# Minibinder edits against a bacterial HEPN domain-containing protein

The binder covers a largely hydrophobic surface of a bacterial HEPN domain-containing protein, formed by helices, their adjoining loops and an exposed strand edge. In the 68-residue starting design, a short strand pairs with that edge while three helices lie over the neighbouring surface.

Target sequence: MDENKAFAPFDLSKTQKFNKVTQRQEMSENFYKLAAIYYDVALHTLVNMNWMPVTLSNAAFSCELFLKALLYGFGIDFEKTHGLKDLFEKLPQNEQAYIAENIAIENRDKEFFLCLNEQNNAFMEYRYMCEAKAITGNPIFLLKFAHILKFVYQSLVKENSKSDKSEESSDTADQGGR

Starting binder: MKIIIDFEKGLILNKEEAKEILEFLKGLPDEFKELVKSKHHKKLKKDVKKFLRDYLGMDDDEIEEFLA

Predicted complex (target, then binder):
Amino acid sequence: MDENKAFAPFDLSKTQKFNKVTQRQEMSENFYKLAAIYYDVALHTLVNMNWMPVTLSNAAFSCELFLKALLYGFGIDFEKTHGLKDLFEKLPQNEQAYIAENIAIENRDKEFFLCLNEQNNAFMEYRYMCEAKAITGNPIFLLKFAHILKFVYQSLVKENSKSDKSEESSDTADQGGR
Amino acid sequence: MKIIIDFEKGLILNKEEAKEILEFLKGLPDEFKELVKSKHHKKLKKDVKKFLRDYLGMDDDEIEEFLA
């Protein structure tokens, strides 16, 4: 049961099959689990302003890991990159459209792609911020992005589980012998 | 929002930006709010109170109402 009522229903009827490649399913799940930890830590540190550099770094990394979890789950190849926009643009169009429309940036919905472009190198910038005298950051955009990415992943896993029960046995079973 | 982190001046966060953080926190699931109220998460509760006081100017009554 997803507890996040802030997001509109996700139309899964148009989505590609998720977690269809067993090897990539394991990577997808590992990346999701770690991304969720980084997201939770960033939430806990957000209100301590002395920790904002760590909050920004952890939030940016959470977004990257969630994006990679989704790409592994869809079986989509990607080059090694930390670029949030670069990874987002590899998602299927249905997921891209849903995220852009529903990230809950109210009068700033038209700014999603600008914010995403601005944060494309966020992890590297915040991880190495000591090399600059000052940096700027947008922790709320990063956390909202991580949040909707988490919701999209959860929705895809839930729908995939329903589908798999009707025909295929278990993801741990041998493909050929079932 | 664009907060500024300056190694000499520290974090530069105005009240409008602090309100944006507050509105984000209000939109989080009830589990987070219950976590903040838990006696097992005293540090988080203290940090939330300090944020509300220092960046939003809330008094003790307003803070108690937010955490109720």

All structures here are computer models, and the binding effects are predictions drawn from them, not measurements. Each design is compared with the working design, the best so far, which is initially the starting binder. Edits always refer to binder residues.

## 1. M1I, I3T and D47L

Together, M1I, I3T and D47L are expected to hurt greatly. Originally, the binder's Met1 touches target Pro139 and Ile140, its strand residue Ile3 meets Met52, Gly137 and Pro139, and its Asp47 lies against Asn48. The edited binder cannot be placed reliably, so the new contacts and each edit's share of the loss are unknown.

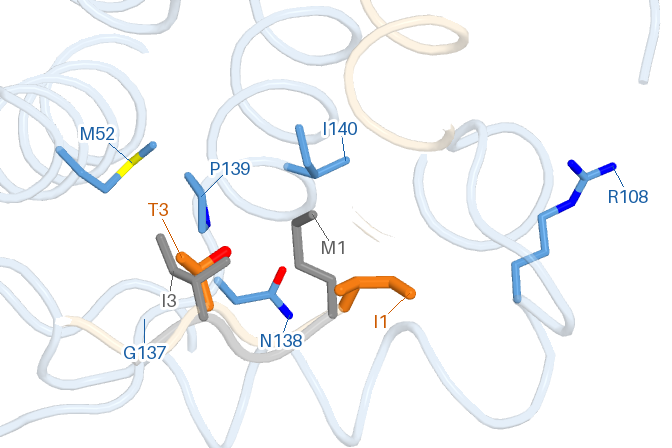
I3T and M1I near target Met52, Pro139 and Ile140, with old side chains gray, new ones orange and target residues blue. Each close-up shows one of several predicted models, with close polar atoms joined by dashes; some don't hold up in repeat predictions, and the text doesn't count them.

## 2. E20Y

E20Y, in the first helix, comes out behind in the prediction. Tyrosine keeps glutamate's contact with target Ile140 and adds a hydrogen bond to Lys144. However, binder Met1 loses target Pro139 and Ile140, which may offset that gain.

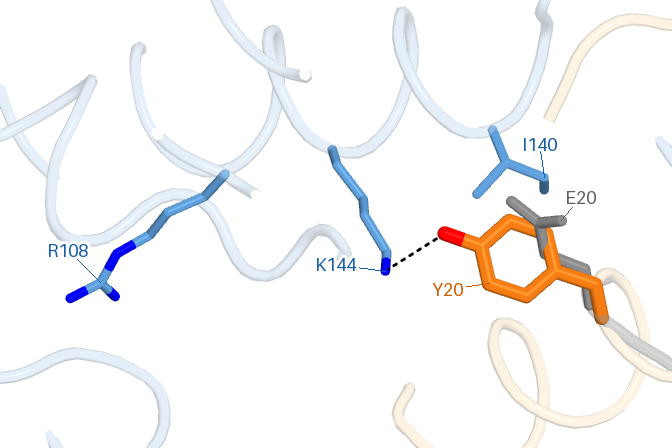
E20Y with target Arg108, Ile140 and Lys144.

## 3. F24V

With F24V, the design is predicted to bind far worse. Phe24, on the binder's first helix, reaches target Leu43, Leu46, Ile140, Leu143 and Lys144. No dependable model of the complex emerges with valine, which is probably too small to fill this hydrophobic site.

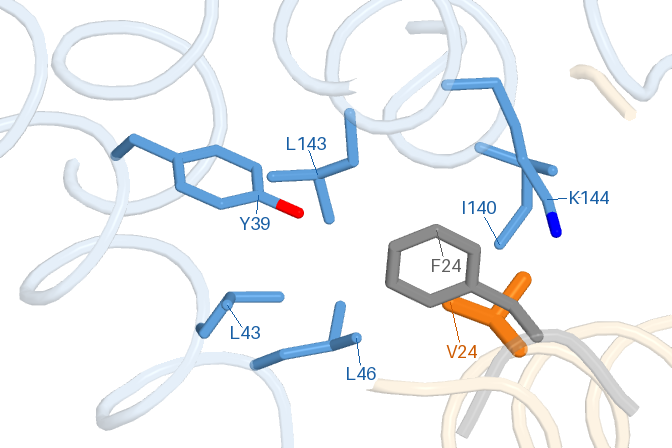
F24V among target Leu43, Leu46, Ile140, Leu143 and Lys144.

## 4. F7R, L11V and E20Y

The calculation favors F7R, L11V and E20Y together, and they become the working design. In the loop after the binder's strand, Arg7 gives up phenylalanine's contacts with target Met129 and Cys130, keeps the backbone pairing with Lys133, and hydrogen-bonds to the backbone of Ala132. Binder Val11 retains target Met49 and Met52, while Tyr20 again bonds to target Lys144. Since E20Y alone was disfavored, the gain presumably needs one or both loop edits.

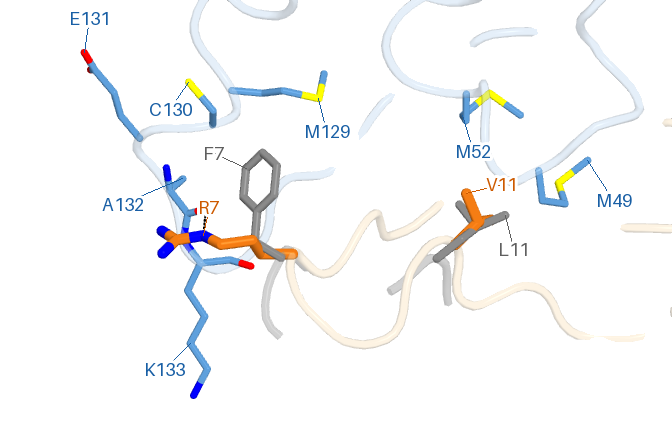
F7R and L11V near target Met49, Met52, Ala132 and Lys133.

## 5. L28V, F32M and Y55A

L28V, F32M and Y55A are expected to make a much weaker binder. Shortening loop residue 28 nearly removes its contact with target Leu43. In the second helix, Met32 keeps target Leu43 but trades His44 for Asp40, and in the third, Ala55 no longer reaches target Met49. Lost hydrophobic coverage is a plausible cause, though no single edit can be blamed.

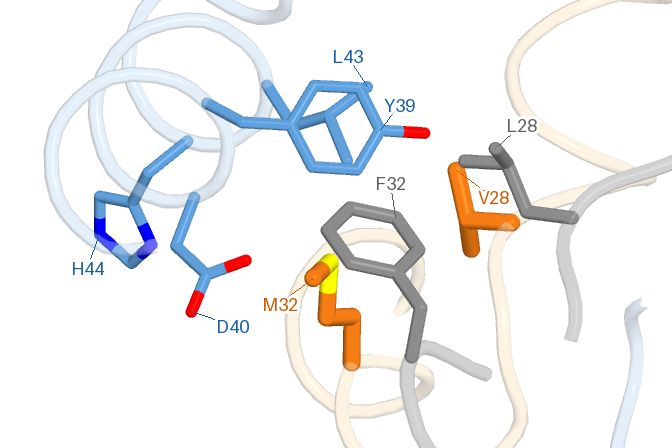
F32M and L28V beside target Asp40, Leu43 and His44.

## 6. R7M

R7M leaves predicted binding about the same and is not kept. Methionine loses the hydrogen bond to target Ala132 but preserves the backbone pairing and side-chain contact with Lys133. Arginine's extra bond therefore seems dispensable.

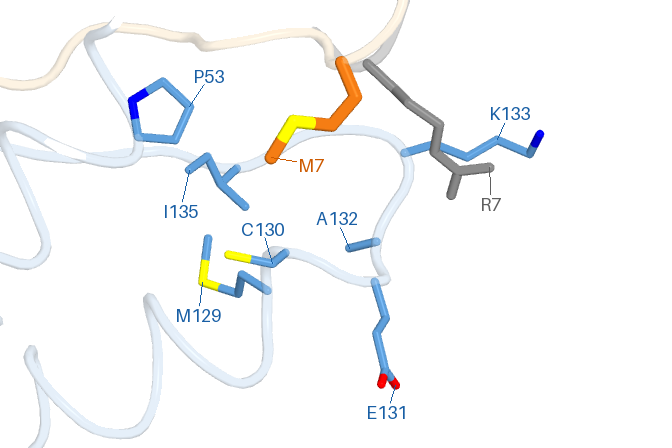
R7M beside target Ala132 and Lys133.

## 7. L44E

L44E, in the third helix, is expected to help and joins the working design. Both side chains rest against target His44, and glutamate may suit that polar ring better, although no salt bridge appears. Elsewhere, binder Leu25, Leu28 and Leu35 gain target Leu46, His147 and His44 respectively, while binder Phe32 loses Leu43. The benefit could lie in this resettling.

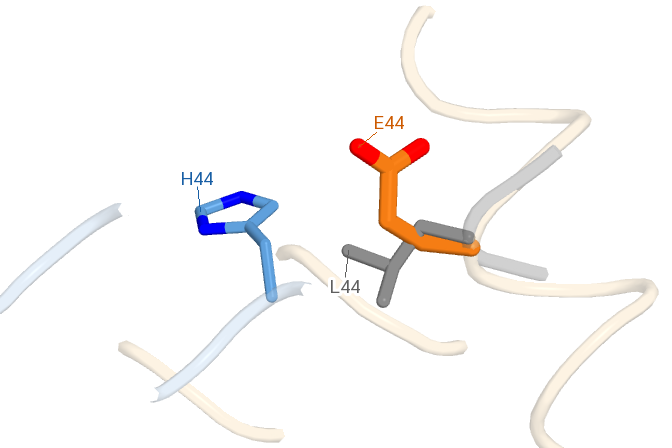
L44E next to target His44.

## 8. Y20R, E34Q and K43V

The combination of Y20R, E34Q and K43V comes out far behind in the prediction. Binder Tyr20 had rested against target Glu106 and Ile140, which arginine only grazes. Position 34 stays at the fringe of target His44, and Val43 loses lysine's contact with target Trp51. Either lost contact could matter.

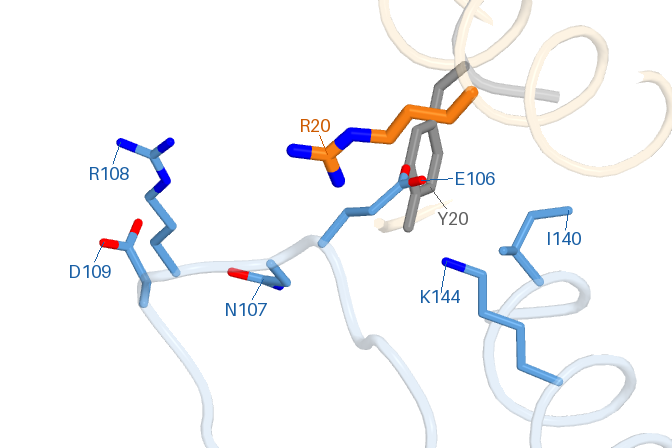
Y20R near target Glu106, Ile140 and Lys144.

## 9. I3V

I3V makes little difference to the prediction and is not adopted. The shorter strand residue loses target Met52 but keeps Pro139 and the backbone hydrogen bond to Gly137. Binder Met1 settles against target Pro139 and Ile140, perhaps compensating.

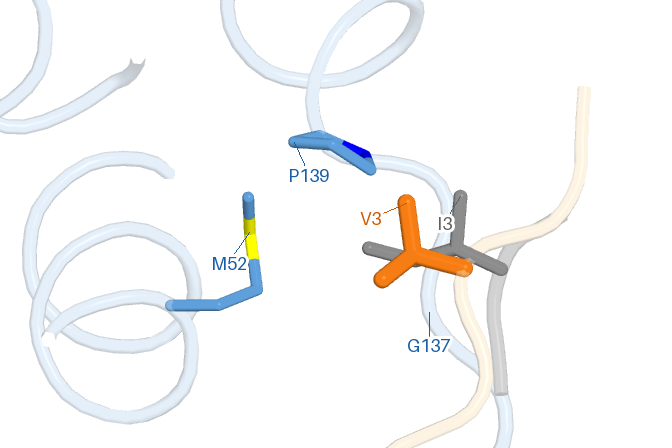
I3V with target Met52, Gly137 and Pro139.

## 10. K2A

The calculation is essentially indifferent to K2A, so lysine stays. Near the binder's N-terminus, Lys2 forms a salt bridge with target Glu118 but also sits close to the positive Lys110. Alanine removes both interactions, so attraction and repulsion may roughly cancel.

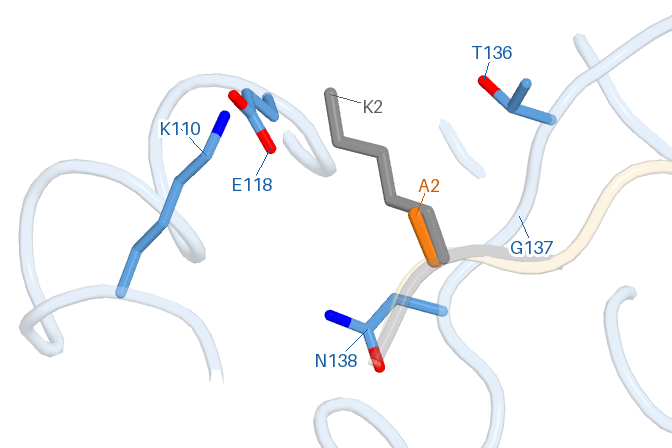
K2A near target Lys110 and Glu118.

## 11. L28F

L28F is disfavored by the calculation. Phenylalanine touches the same target residues as leucine, Leu43 and His147, while binder Ile21 loses target Ile140. The larger ring may nudge the adjoining first helix out of place.

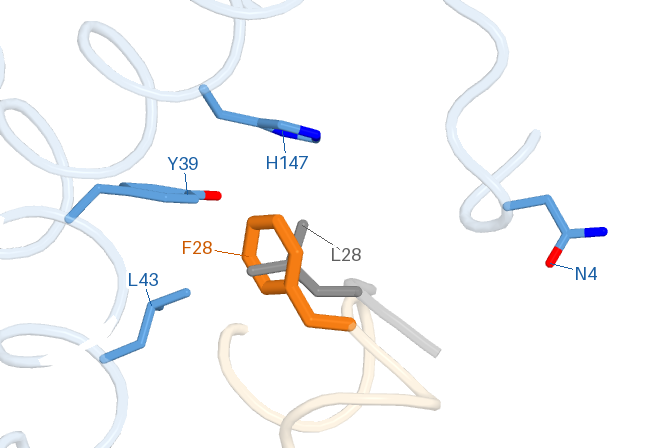
L28F beside target Leu43 and His147.

## 12. I4D, Y20Q and H41A

I4D, Y20Q and H41A come out level in the prediction and are not carried forward. On the binder's strand, Asp4 turns a glancing contact with target Thr136 into a hydrogen bond. Binder Gln20 loses target Glu106 and Ile140, and Ala41 drops a marginal contact with His44. These effects may balance, or each may be small.

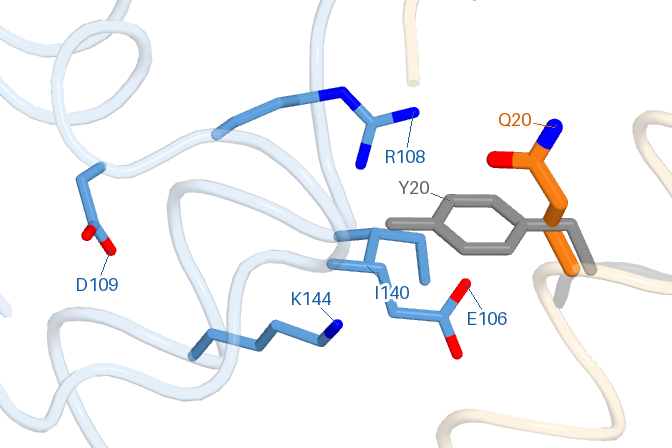
Y20Q near target Glu106 and Ile140.

## 13. V36F

V36F is expected to give a stronger binder and enters the working design. Valine, in the second helix, has no consistent target contact, whereas phenylalanine reaches Val47. Binder Val48 also gains target Val47, and binder Leu35 gains Leu43. The ring probably fills a gap over this hydrophobic patch.

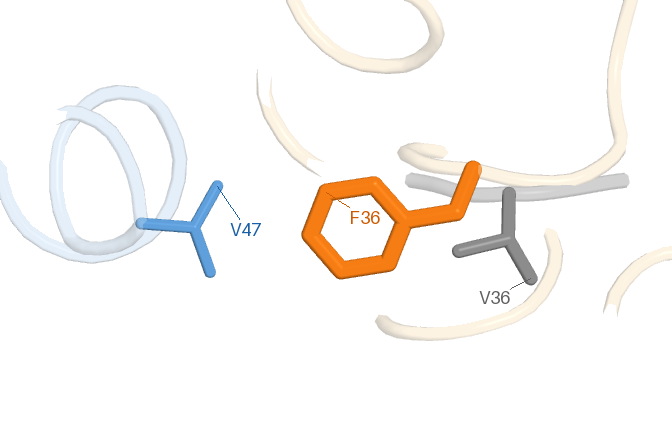
V36F with target Val47.

## 14. Y55Q

Y55Q is predicted to bind much worse. Tyr55, on the binder's third helix, lies against target Met49, and with glutamine the binder's position becomes uncertain. Aromatic rings pair well with methionine, and a polar amide is probably a poor substitute. This fits design 5, which also removed the ring.

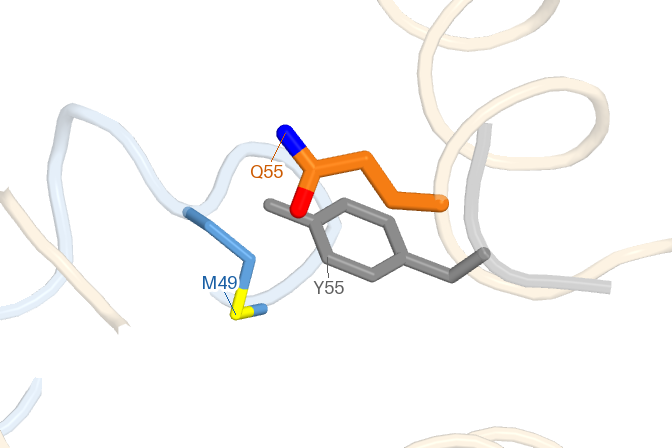
Y55Q beside target Met49.

## 15. L25W

The calculation strongly disfavors L25W. Leucine, in the first helix, contacts target Leu46, while tryptophan meets Val47 instead. Binder Phe36 loses target Val47, and binder Leu35 and Glu44 lose Leu43 and His44 respectively. The bulky indole seems to crowd a patch that is already filled.

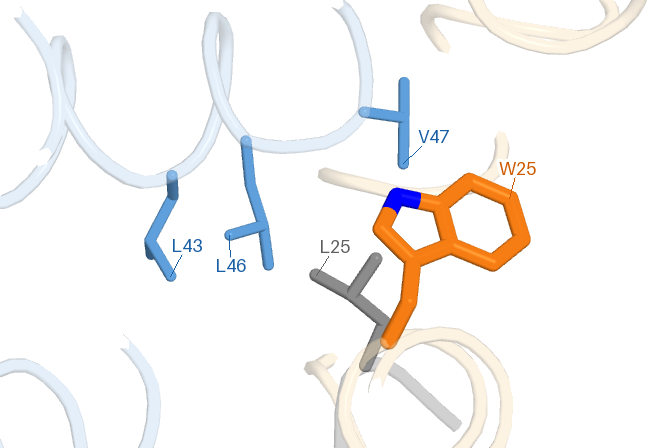
L25W among target Leu43, Leu46 and Val47.

## 16. D6Q

D6Q is expected neither to help nor to hurt, and is set aside. Both side chains at this strand position only brush target Lys133 and Ala134, so the charge apparently matters little.

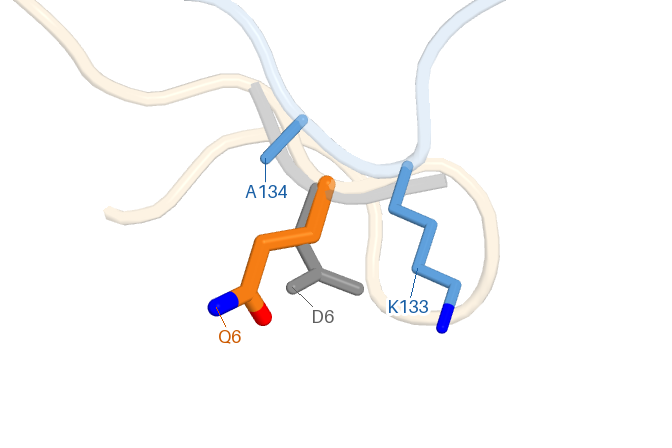
D6Q beside target Lys133 and Ala134.

## 17. K43M

K43M is expected to hurt considerably. Lys43, on the binder's third helix, lies against target Trp51, which methionine scarcely reaches. Binder Leu35 and Phe36 also lose target Leu43 and Val47. Lysine's long chain and positive charge may both suit the indole ring, consistent with design 8, where valine also lost this contact.

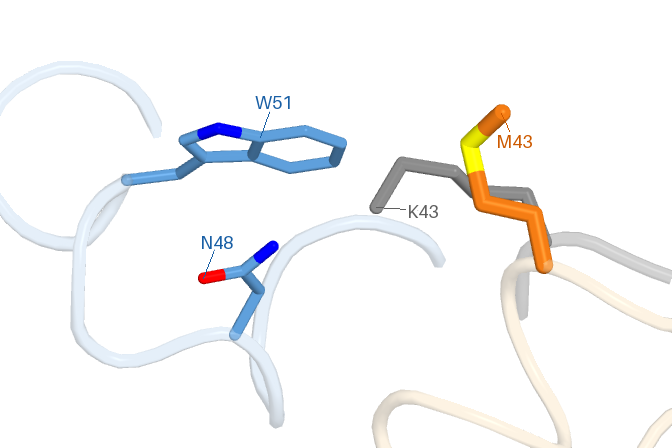
K43M near target Asn48 and Trp51.

## 18. K2Q, R7M and I21V

K2Q, R7M and I21V together fall far behind in the prediction, with no trustworthy placement of the binder. Beforehand, binder Lys2 pairs with target Glu118, Arg7 bonds to the backbones of target Cys130 and Lys133, and first-helix Ile21 touches target Leu46 and Ile140. K2A and R7M were each neutral earlier, so suspicion falls on I21V, but it is never tried alone.

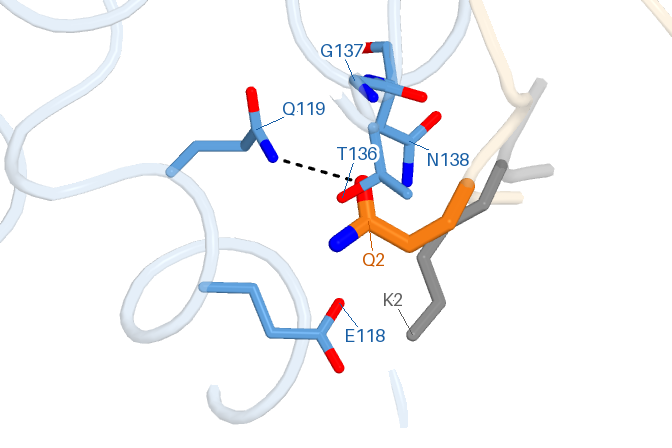
K2Q near target Glu118, Thr136 and Asn138.

## The resulting binder

Design 13 is the best overall, carrying F7R, L11V, E20Y, V36F and L44E. It is predicted to bind far better than the starting binder, and its interface is modelled with confidence.

Final sequence: MKIIIDREKGVILNKEEAKYILEFLKGLPDEFKELFKSKHHKKEKKDVKKFLRDYLGMDDDEIEEFLA

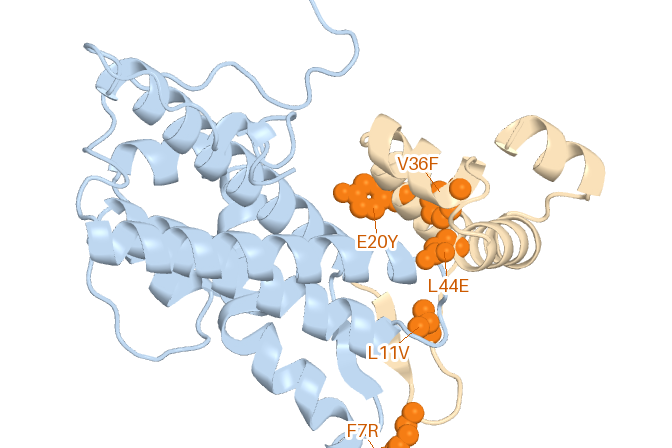
The final complex, with the target pale blue, the binder pale orange and side chains that differ from the start as orange spheres.

## What this target wants

The predictions favor close hydrophobic coverage of target Leu43, Leu46, Val47 and Ile140. On the binder, that means a large ring at 24, phenylalanine at 36, leucines at 25 and 28 and, less certainly, isoleucine at 21. Along the third helix, they favor Tyr55 against target Met49, Lys43 against target Trp51, and glutamate over leucine beside target His44.

Binder residues 3, 5 and 7 pair through their backbones with target Gly137, Ile135 and Lys133. Side chains at binder positions 2, 3, 6 and 7 each tolerate the single edit tried from the working design, while the value of Tyr20 depends on its context.

The calculation disfavors shrinking binder Phe24, enlarging Leu25 or Leu28, and giving up the ring at 55 or the lysine at 43. An added hydrogen bond does not reliably improve predicted binding, and extra bulk appears to help only where there is room for it.